The target is a tail terminator, a type of protein that caps the tail of a bacteriophage; the sequence here may cover just one domain. The site is a patch of beta strands and nearby loops, and the binder is a nanobody.

Target: MARPRLELQKILKDIVPNVYFQPPNNLQMAYPCIIYARDNMDVSYADNGPYRHAIRYEVTVIDQNPDSALVDQVALLPLASHNRFFTADNLNHDVFTLYF

Starting nanobody: QVQLVESGGGSVQAGGSLRLSCAASGSISSIYIVGWFRQAPGKEREGVAALIIRFLIAYYADSVKGRFTVSLDNAKNTVYLQMNSLKPEDTALYYCAADLRGQRSSSSLSGLAYWGQGTQVTVSA

In silico complex, binder last:
Amino acid sequence: MARPRLELQKILKDIVPNVYFQPPNNLQMAYPCIIYARDNMDVSYADNGPYRHAIRYEVTVIDQNPDSALVDQVALLPLASHNRFFTADNLNHDVFTLYF
Amino acid sequence: QVQLVESGGGSVQAGGSLRLSCAASGSISSIYIVGWFRQAPGKEREGVAALIIRFLIAYYADSVKGRFTVSLDNAKNTVYLQMNSLKPEDTALYYCAADLRGQRSSSSLSGLAYWGQGTQVTVSA
């Protein structure tokens, strides 16, 4: 029922070349990038829409450009919702929840 | 709902070290980010460090880079702030704060939803 992760990887790589799935903590990342992970948290039904037998991912766009077009492209993905924005270390972070 | 409790504050001489702990109630896996903040008397609260829990990505204020290190002990649901080469200007009340995963938030780390009570760090010359 859930779509393959490697299909999501390809979709994200169409947005930006640097895409990291659950990167290890010592990886030197290149920017701009998208990082993402499976969100295996137990989420109450009140916090979710109807079950769709989809996997929930946490997807973060990290870009030095404050007007990053990557954020808009991720926001347009089906079942994506923007959670937060913040800056740290001269990098802009936009965090999304995405069901795939 | 999460409760945060800081510990490990105290008095040290300049050049010394302290390790602060931020213990979280419940599972650390529900937390998106932990931030460390400090407030000296008569000054505004400032961000010191932050740790994105899932990826262990750490950020530091310029004033503490190279001296402070954040880390996670997942088994203890605890985030640490290791403070080395302490200076008198590091004297402050130190707070940890957190947001949960999946929450919508403002554009500022200073607007984190859950805050601890603080632990005092005093560095003498």

On the target, the site mixes nonpolar residues such as Ile35, Ala37 and Phe86 with acidic Asp39, Glu58 and Asp89 and basic Arg84. Numbering is sequential along each chain, without an antibody scheme. Every mutation is made in the nanobody, on the best design so far, called the parent sequence. All structures and outcomes here are computed, and none has been checked by experiment.

## Round 1: position 32

The first mutation, p.Tyr32Arg, replaces a CDR1 ring that rests against the target's Glu58, Arg84, Phe86 and Val95. Computed binding goes down, and the variant cannot be placed reliably. Arginine might pair with Glu58, but it probably fits this partly nonpolar patch less well and brings positive charge near Arg84.

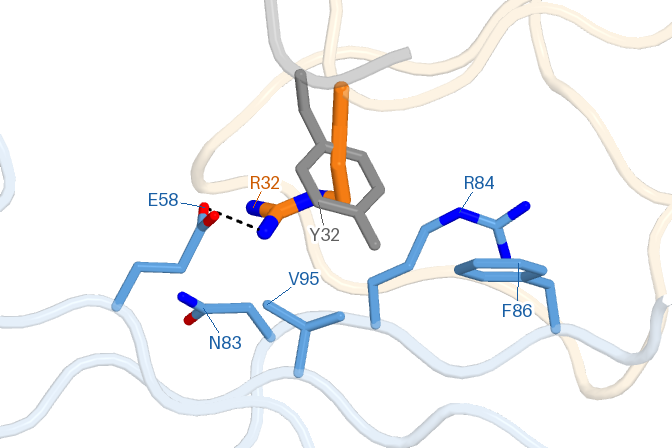
The p.Tyr32Arg site, with the old side chain in gray, the new one in orange, and target residues including Glu58, Arg84 and Phe86 in blue. In every panel, a dashed line is a polar contact in that particular model; the text counts only contacts that most of the models share.

## Round 2: position 57 and CDR3

Next comes p.Ile57Phe/p.Arg101Pro/p.Gln103Asp/p.Arg104Phe. Ile57 in CDR2 touches target Met29, and Arg101 forms salt bridges with target Asp39 and Glu58. Gln103's backbone hydrogen-bonds to target Arg84, while Arg104 contacts target Ser81 and Asn83.

The variant ranks lower, with no dependable binding geometry. Proline may distort CDR3, though any of the four mutations could be responsible.

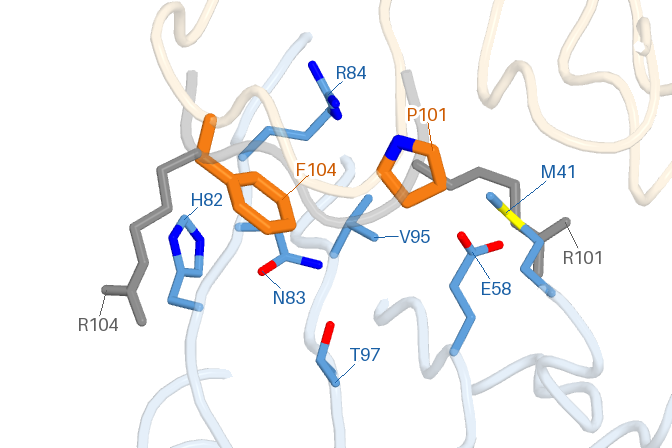
The p.Arg104Phe and p.Arg101Pro mutations, laid onto the parent's pose near target Glu58, Asn83 and Arg84.

## Round 3: position 56

With p.Leu56Glu, a CDR2 leucine lying against target Asn25 becomes acidic. Predicted binding is about the same, and the parent sequence stays. The variant's placement is uncertain, so this only hints that the leucine contributes little.

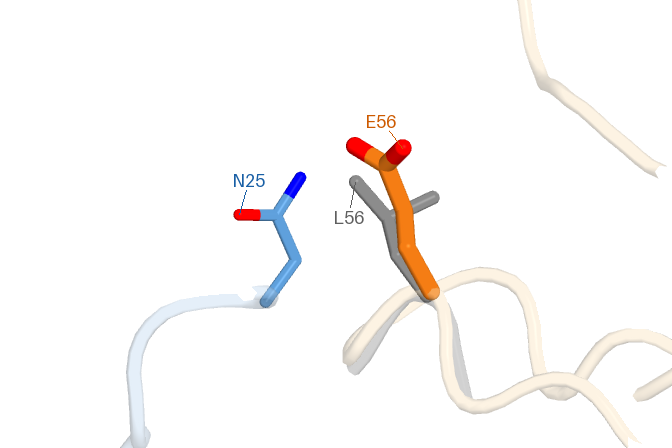
The p.Leu56Glu mutation beside target Asn25.

## Round 4: positions 50 and 107

In p.Ala50Leu/p.Ser107Asn, the CDR2 alanine has no consistent target contact, and the CDR3 serine sits against target Phe85. Computed binding goes up sharply, and both mutations enter the parent sequence.

Leu50 just grazes target Ala88. Asn107 keeps the Phe85 contact and adds a hydrogen bond to its backbone. The longer amide may reach a strand edge that serine cannot, or leucine may brace the nanobody's loops; their contributions cannot be separated.

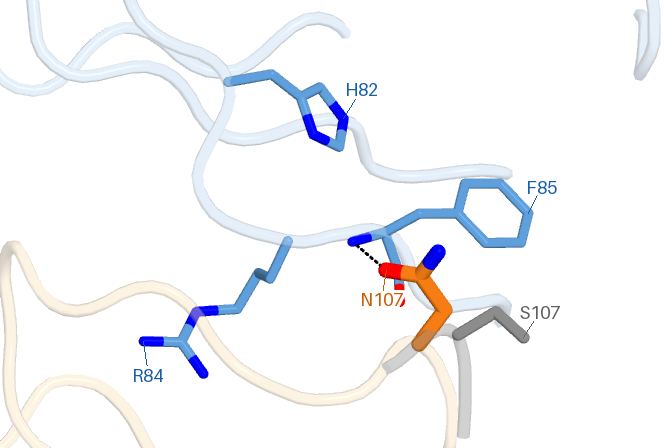
The p.Ser107Asn mutation with target His82, Arg84 and Phe85.

## Round 5: positions 100 and 101

The pair p.Leu100Glu/p.Arg101Tyr alters CDR3, where Leu100's backbone hydrogen-bonds to target Arg84 and Arg101 now only brushes target Asp39 and Glu58. Predicted binding is much weaker, and no clear pose emerges. Adding an acid and removing a base near two target acids may cause repulsion.

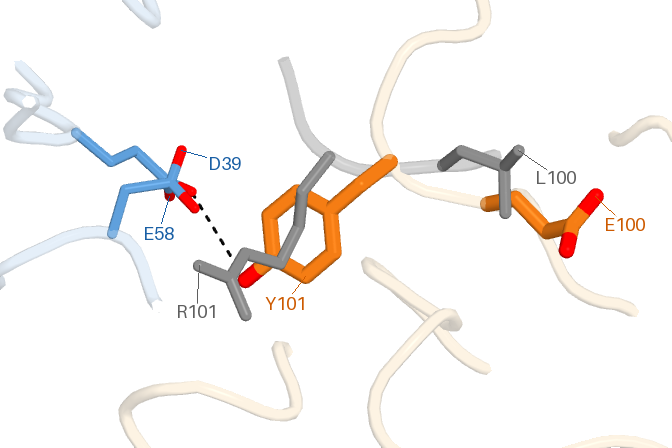
The p.Arg101Tyr and p.Leu100Glu mutations with target Asp39 and Glu58.

## Round 6: CDR1 and CDR2

This round combines p.Tyr32Val/p.Leu50Val/p.Leu56Val/p.Tyr59Leu. Tyr32 covers the patch around target Phe86, Leu50 grazes target Ala88, and Leu56 meets target Asn25. Tyr59 lies against the target's Ala88, Asp89 and His93, hydrogen-bonding to the histidine.

The design ranks far lower and lacks a trustworthy pose. All four side chains shrink, which probably leaves gaps where the two rings were.

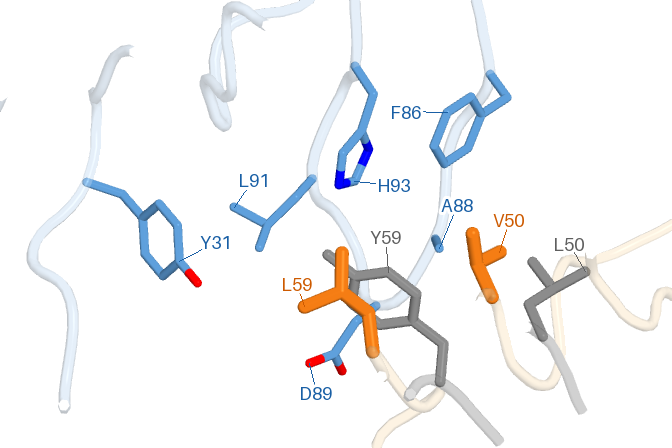
The p.Tyr59Leu and p.Leu50Val mutations near target Phe86, Ala88 and His93.

## Round 7: position 104

Here p.Arg104Tyr replaces a CDR3 arginine that now hydrogen-bonds to the backbone of target His82. The ranking is essentially unchanged, and the parent sequence is kept. Tyr104 only skims target His82 and Asn83, suggesting that the arginine's bond is dispensable in this setting.

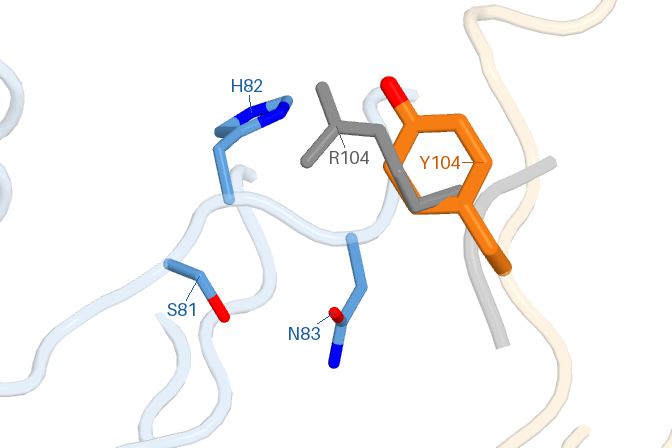
The p.Arg104Tyr mutation beside target Ser81, His82 and Asn83.

## Round 8: all three CDRs

The mutations are p.Tyr32Arg/p.Ile33Val/p.Tyr59Glu/p.Asn107His. Tyr32 and Ile33 both touch target Phe86, Tyr59 bonds to target His93, and Asn107 to the backbone of target Phe85.

Computed binding drops steeply, leaving the pose unresolved. Arg32 was already unfavorable alone, and Glu59 would put negative charge beside target Asp89, so several penalties may add up.

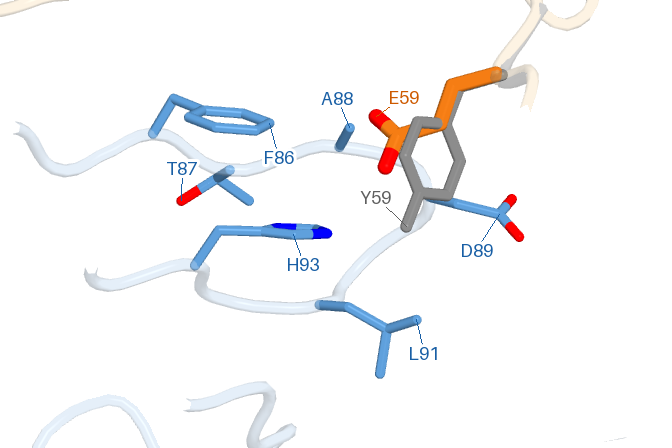
The p.Tyr59Glu mutation, laid onto the parent's pose near target Ala88, Asp89 and His93.

## Round 9: positions 59 and 107

The pair p.Tyr59Phe/p.Asn107His changes the residues that hydrogen-bond to target His93 and Phe85, respectively. Predicted binding is far weaker, with no reliable placement. Phenylalanine keeps the ring but lacks the hydroxyl, and histidine may not match asparagine's geometry. Either could explain the decline.

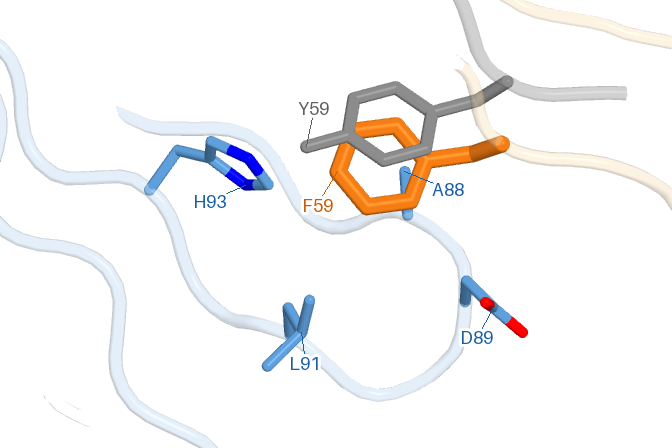
The p.Tyr59Phe mutation with target Ala88, Asp89, Leu91 and His93.

## Round 10: position 55

The mutation p.Phe55Tyr adds a hydroxyl to a CDR2 ring nestled among the target's Gln22, Pro23, Ile35, Tyr36 and Ala37. The modelled interface improves, and Tyr55 joins the parent sequence.

The ring still meets target Pro23, Ile35 and Ala37, but makes no new contact that explains the gain. Its hydroxyl may suit the polar rim near target Glu58, a bond that appears in a later model.

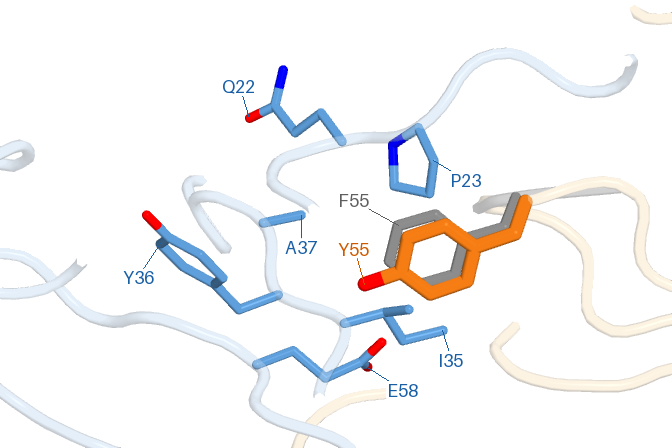
The p.Phe55Tyr mutation among target Pro23, Ile35, Ala37 and Glu58.

## Round 11: position 54

Next door, p.Arg54His replaces an arginine that touches target Ala37, hydrogen-bonds to the backbone of target Arg38 and forms salt bridges with target Asp39 and Glu58. The variant ranks lower.

His54 retains only the Ala37 contact. Nanobody Tyr55 gains contact with target Tyr36 and a bond to the Ala37 backbone, apparently too little to compensate. Short and mostly neutral, histidine seems poorly suited to bridging two acids.

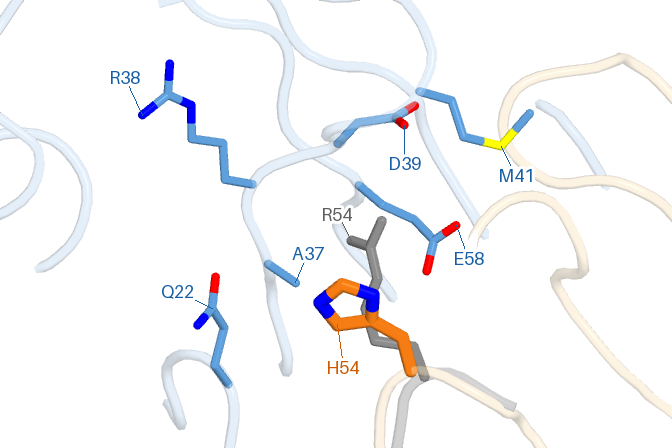
The p.Arg54His mutation with target Ala37, Arg38, Asp39 and Glu58.

## Round 12: CDR1 and CDR3

In p.Ser29Arg/p.Ser30Arg/p.Arg101Gln/p.Ala113Asp, only Arg101 starts with any regular target contact, a faint one with Asp39 and Glu58. Predicted binding is stronger, and all four mutations are carried forward.

Gln101 lightly touches those acids and target Arg84; the other three make no lasting contact. Nearby, hydrogen bonds shift: the backbone of nanobody Gly102 takes over from Gln103 in bonding to target Arg84, and Gln103 bonds to the target's His82 backbone. Nanobody Tyr55 gains target Tyr36, while Tyr32 loses target Val95 and Ser105 its backbone bond to target Asn83. CDR3 may settle more favorably, but no single mutation can be credited.

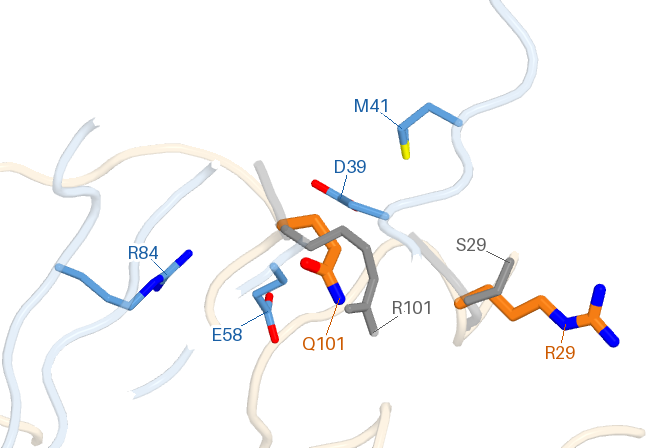
The p.Arg101Gln and p.Ser29Arg mutations, with target Asp39, Glu58 and Arg84.

## Round 13: CDR2 and CDR3

The set p.Arg54Lys/p.Tyr55Trp/p.Gln103Asn/p.Arg104His swaps each residue for a chemical relative. Arg54 bridges target Asp39 and Glu58, and Tyr55 now also hydrogen-bonds to Glu58. Gln103 bonds to target His82, while Arg104 pairs backbones with target Asn83 and lies against the like-charged Arg84.

The modelled interface deteriorates badly. Trp55 preserves the tyrosine's contacts, and nanobody Tyr32 gains a bond to target Glu58. However, Lys54 loses target Asp39 and Ala37, and Asn103 and His104 barely reach the target. Lysine's single amine probably cannot span both acids, and CDR3's looser hold may add to the cost.

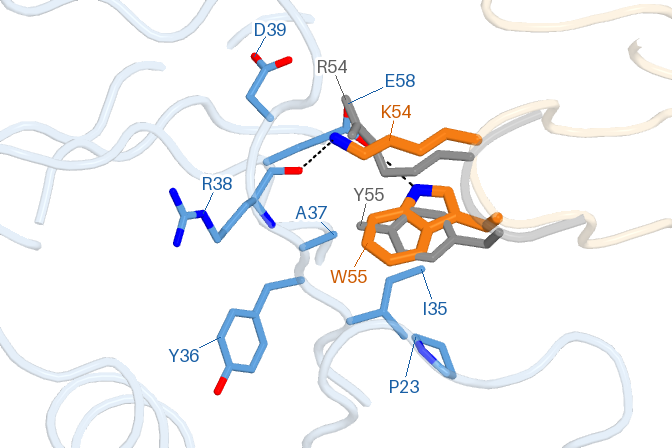
The p.Tyr55Trp and p.Arg54Lys mutations near target Ile35, Asp39 and Glu58.

## Round 14: positions 55 and 104

With p.Tyr55Val/p.Arg104Tyr, the residues changed are the ring against target Pro23 and Ile35 and the arginine alongside target Asn83 and Arg84. Computed binding falls a long way, and the pose becomes uncertain. Tyr104 was neutral in an earlier parent sequence, so suspicion falls on valine, likely too small to fill the ring's place.

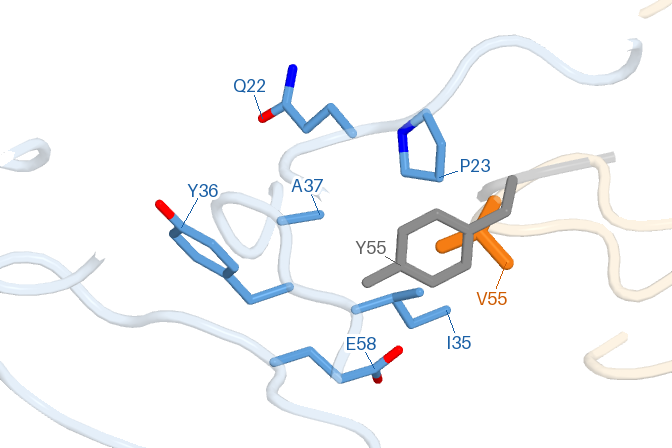
The p.Tyr55Val mutation among target Pro23, Ile35, Tyr36 and Ala37.

## Round 15: positions 55, 56, 101 and 111

This round tries p.Tyr55Phe/p.Leu56Gly/p.Gln101Tyr/p.Gly111Ser. Tyr55 bonds to target Glu58, Leu56 touches target Asn25, Gln101 makes only glancing contacts, and Gly111 has no steady partner. The design ranks much lower.

Phe55 keeps its packing but loses the hydrogen bond, Gly56 hardly reaches Asn25, and Ser111 stays unengaged. Tyr101 meets target Met41 and bonds to Glu58, yet nanobody Gly102 and Gln103 lose their bonds to the target. Reversing round 10 plausibly costs something, and the bulky Tyr101 may displace CDR3.

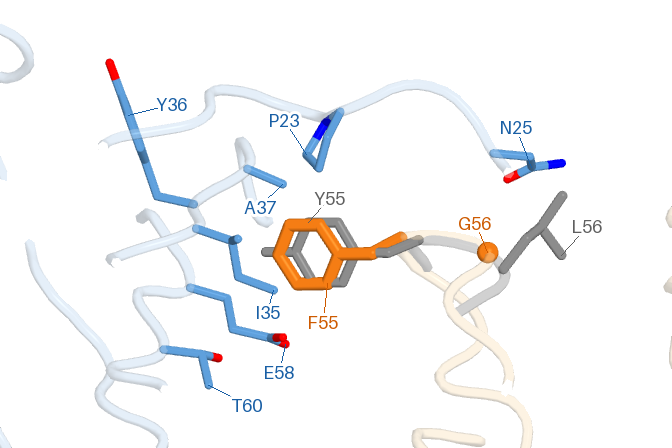
The p.Tyr55Phe and p.Leu56Gly mutations near target Asn25, Ile35 and Glu58.

## Round 16: positions 50, 54, 59 and 103

In p.Leu50Phe/p.Arg54Glu/p.Tyr59Met/p.Gln103Tyr, the old residues touch the target at Ala88 (faintly), the Asp39 and Glu58 pair, His93 and His82, respectively. Predicted binding is much weaker, and no convincing pose is found. Glu54 would face two acids, making repulsion a likely cause, though the other mutations may contribute.

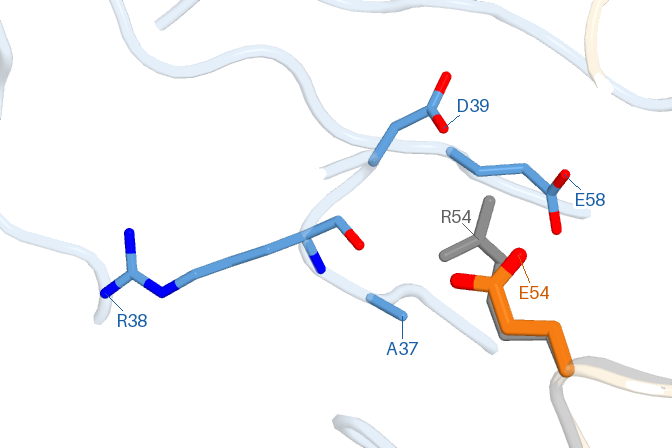
The p.Arg54Glu mutation, laid onto the parent's pose near target Asp39 and Glu58.

## The resulting design

The best design comes from round 12 and carries p.Ser29Arg/p.Ser30Arg/p.Ala50Leu/p.Phe55Tyr/p.Arg101Gln/p.Ser107Asn/p.Ala113Asp. It ranks far above the start, and its interface is predicted with confidence. Asn107's earlier bond is absent from this model, so that contact may not be essential.

Final nanobody: QVQLVESGGGSVQAGGSLRLSCAASGSIRRIYIVGWFRQAPGKEREGVALLIIRYLIAYYADSVKGRFTVSLDNAKNTVYLQMNSLKPEDTALYYCAADLQGQRSSNSLSGLDYWGQGTQVTVSA

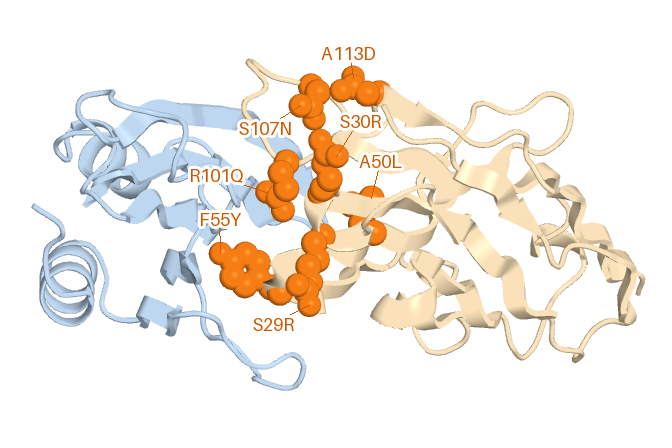
The final complex, with the target in pale blue, the nanobody in pale orange and side chains that differ from the start as orange spheres.

## What this target wants

The predictions favor arginine at nanobody position 54, spanning target Asp39 and Glu58, and tyrosine at 55, with its ring against target Pro23, Ile35 and Ala37. They also favor Tyr32 over target Arg84 and Phe86, with nanobody Ile33, Ile52 and Leu109 completing the nonpolar cover of Phe86.

Tyr59 appears well suited to target His93, although it was never changed alone, and framework Lys65 pairs with target Asp89. CDR3 supplies Asp99 for a salt bridge to target Arg84, plus hydrogen bonds along target His82 to Arg84, many involving backbone atoms. Leu50 and Asn107 are favored as a pair, while positions 56 and 104 each tolerated a substitution.

The models argue against shrinking the interface rings, putting arginine at 32, replacing Arg54 or placing acids near the target's own. They also caution against bulky CDR3 mutations that gain a contact at the expense of the loop's hydrogen bonds.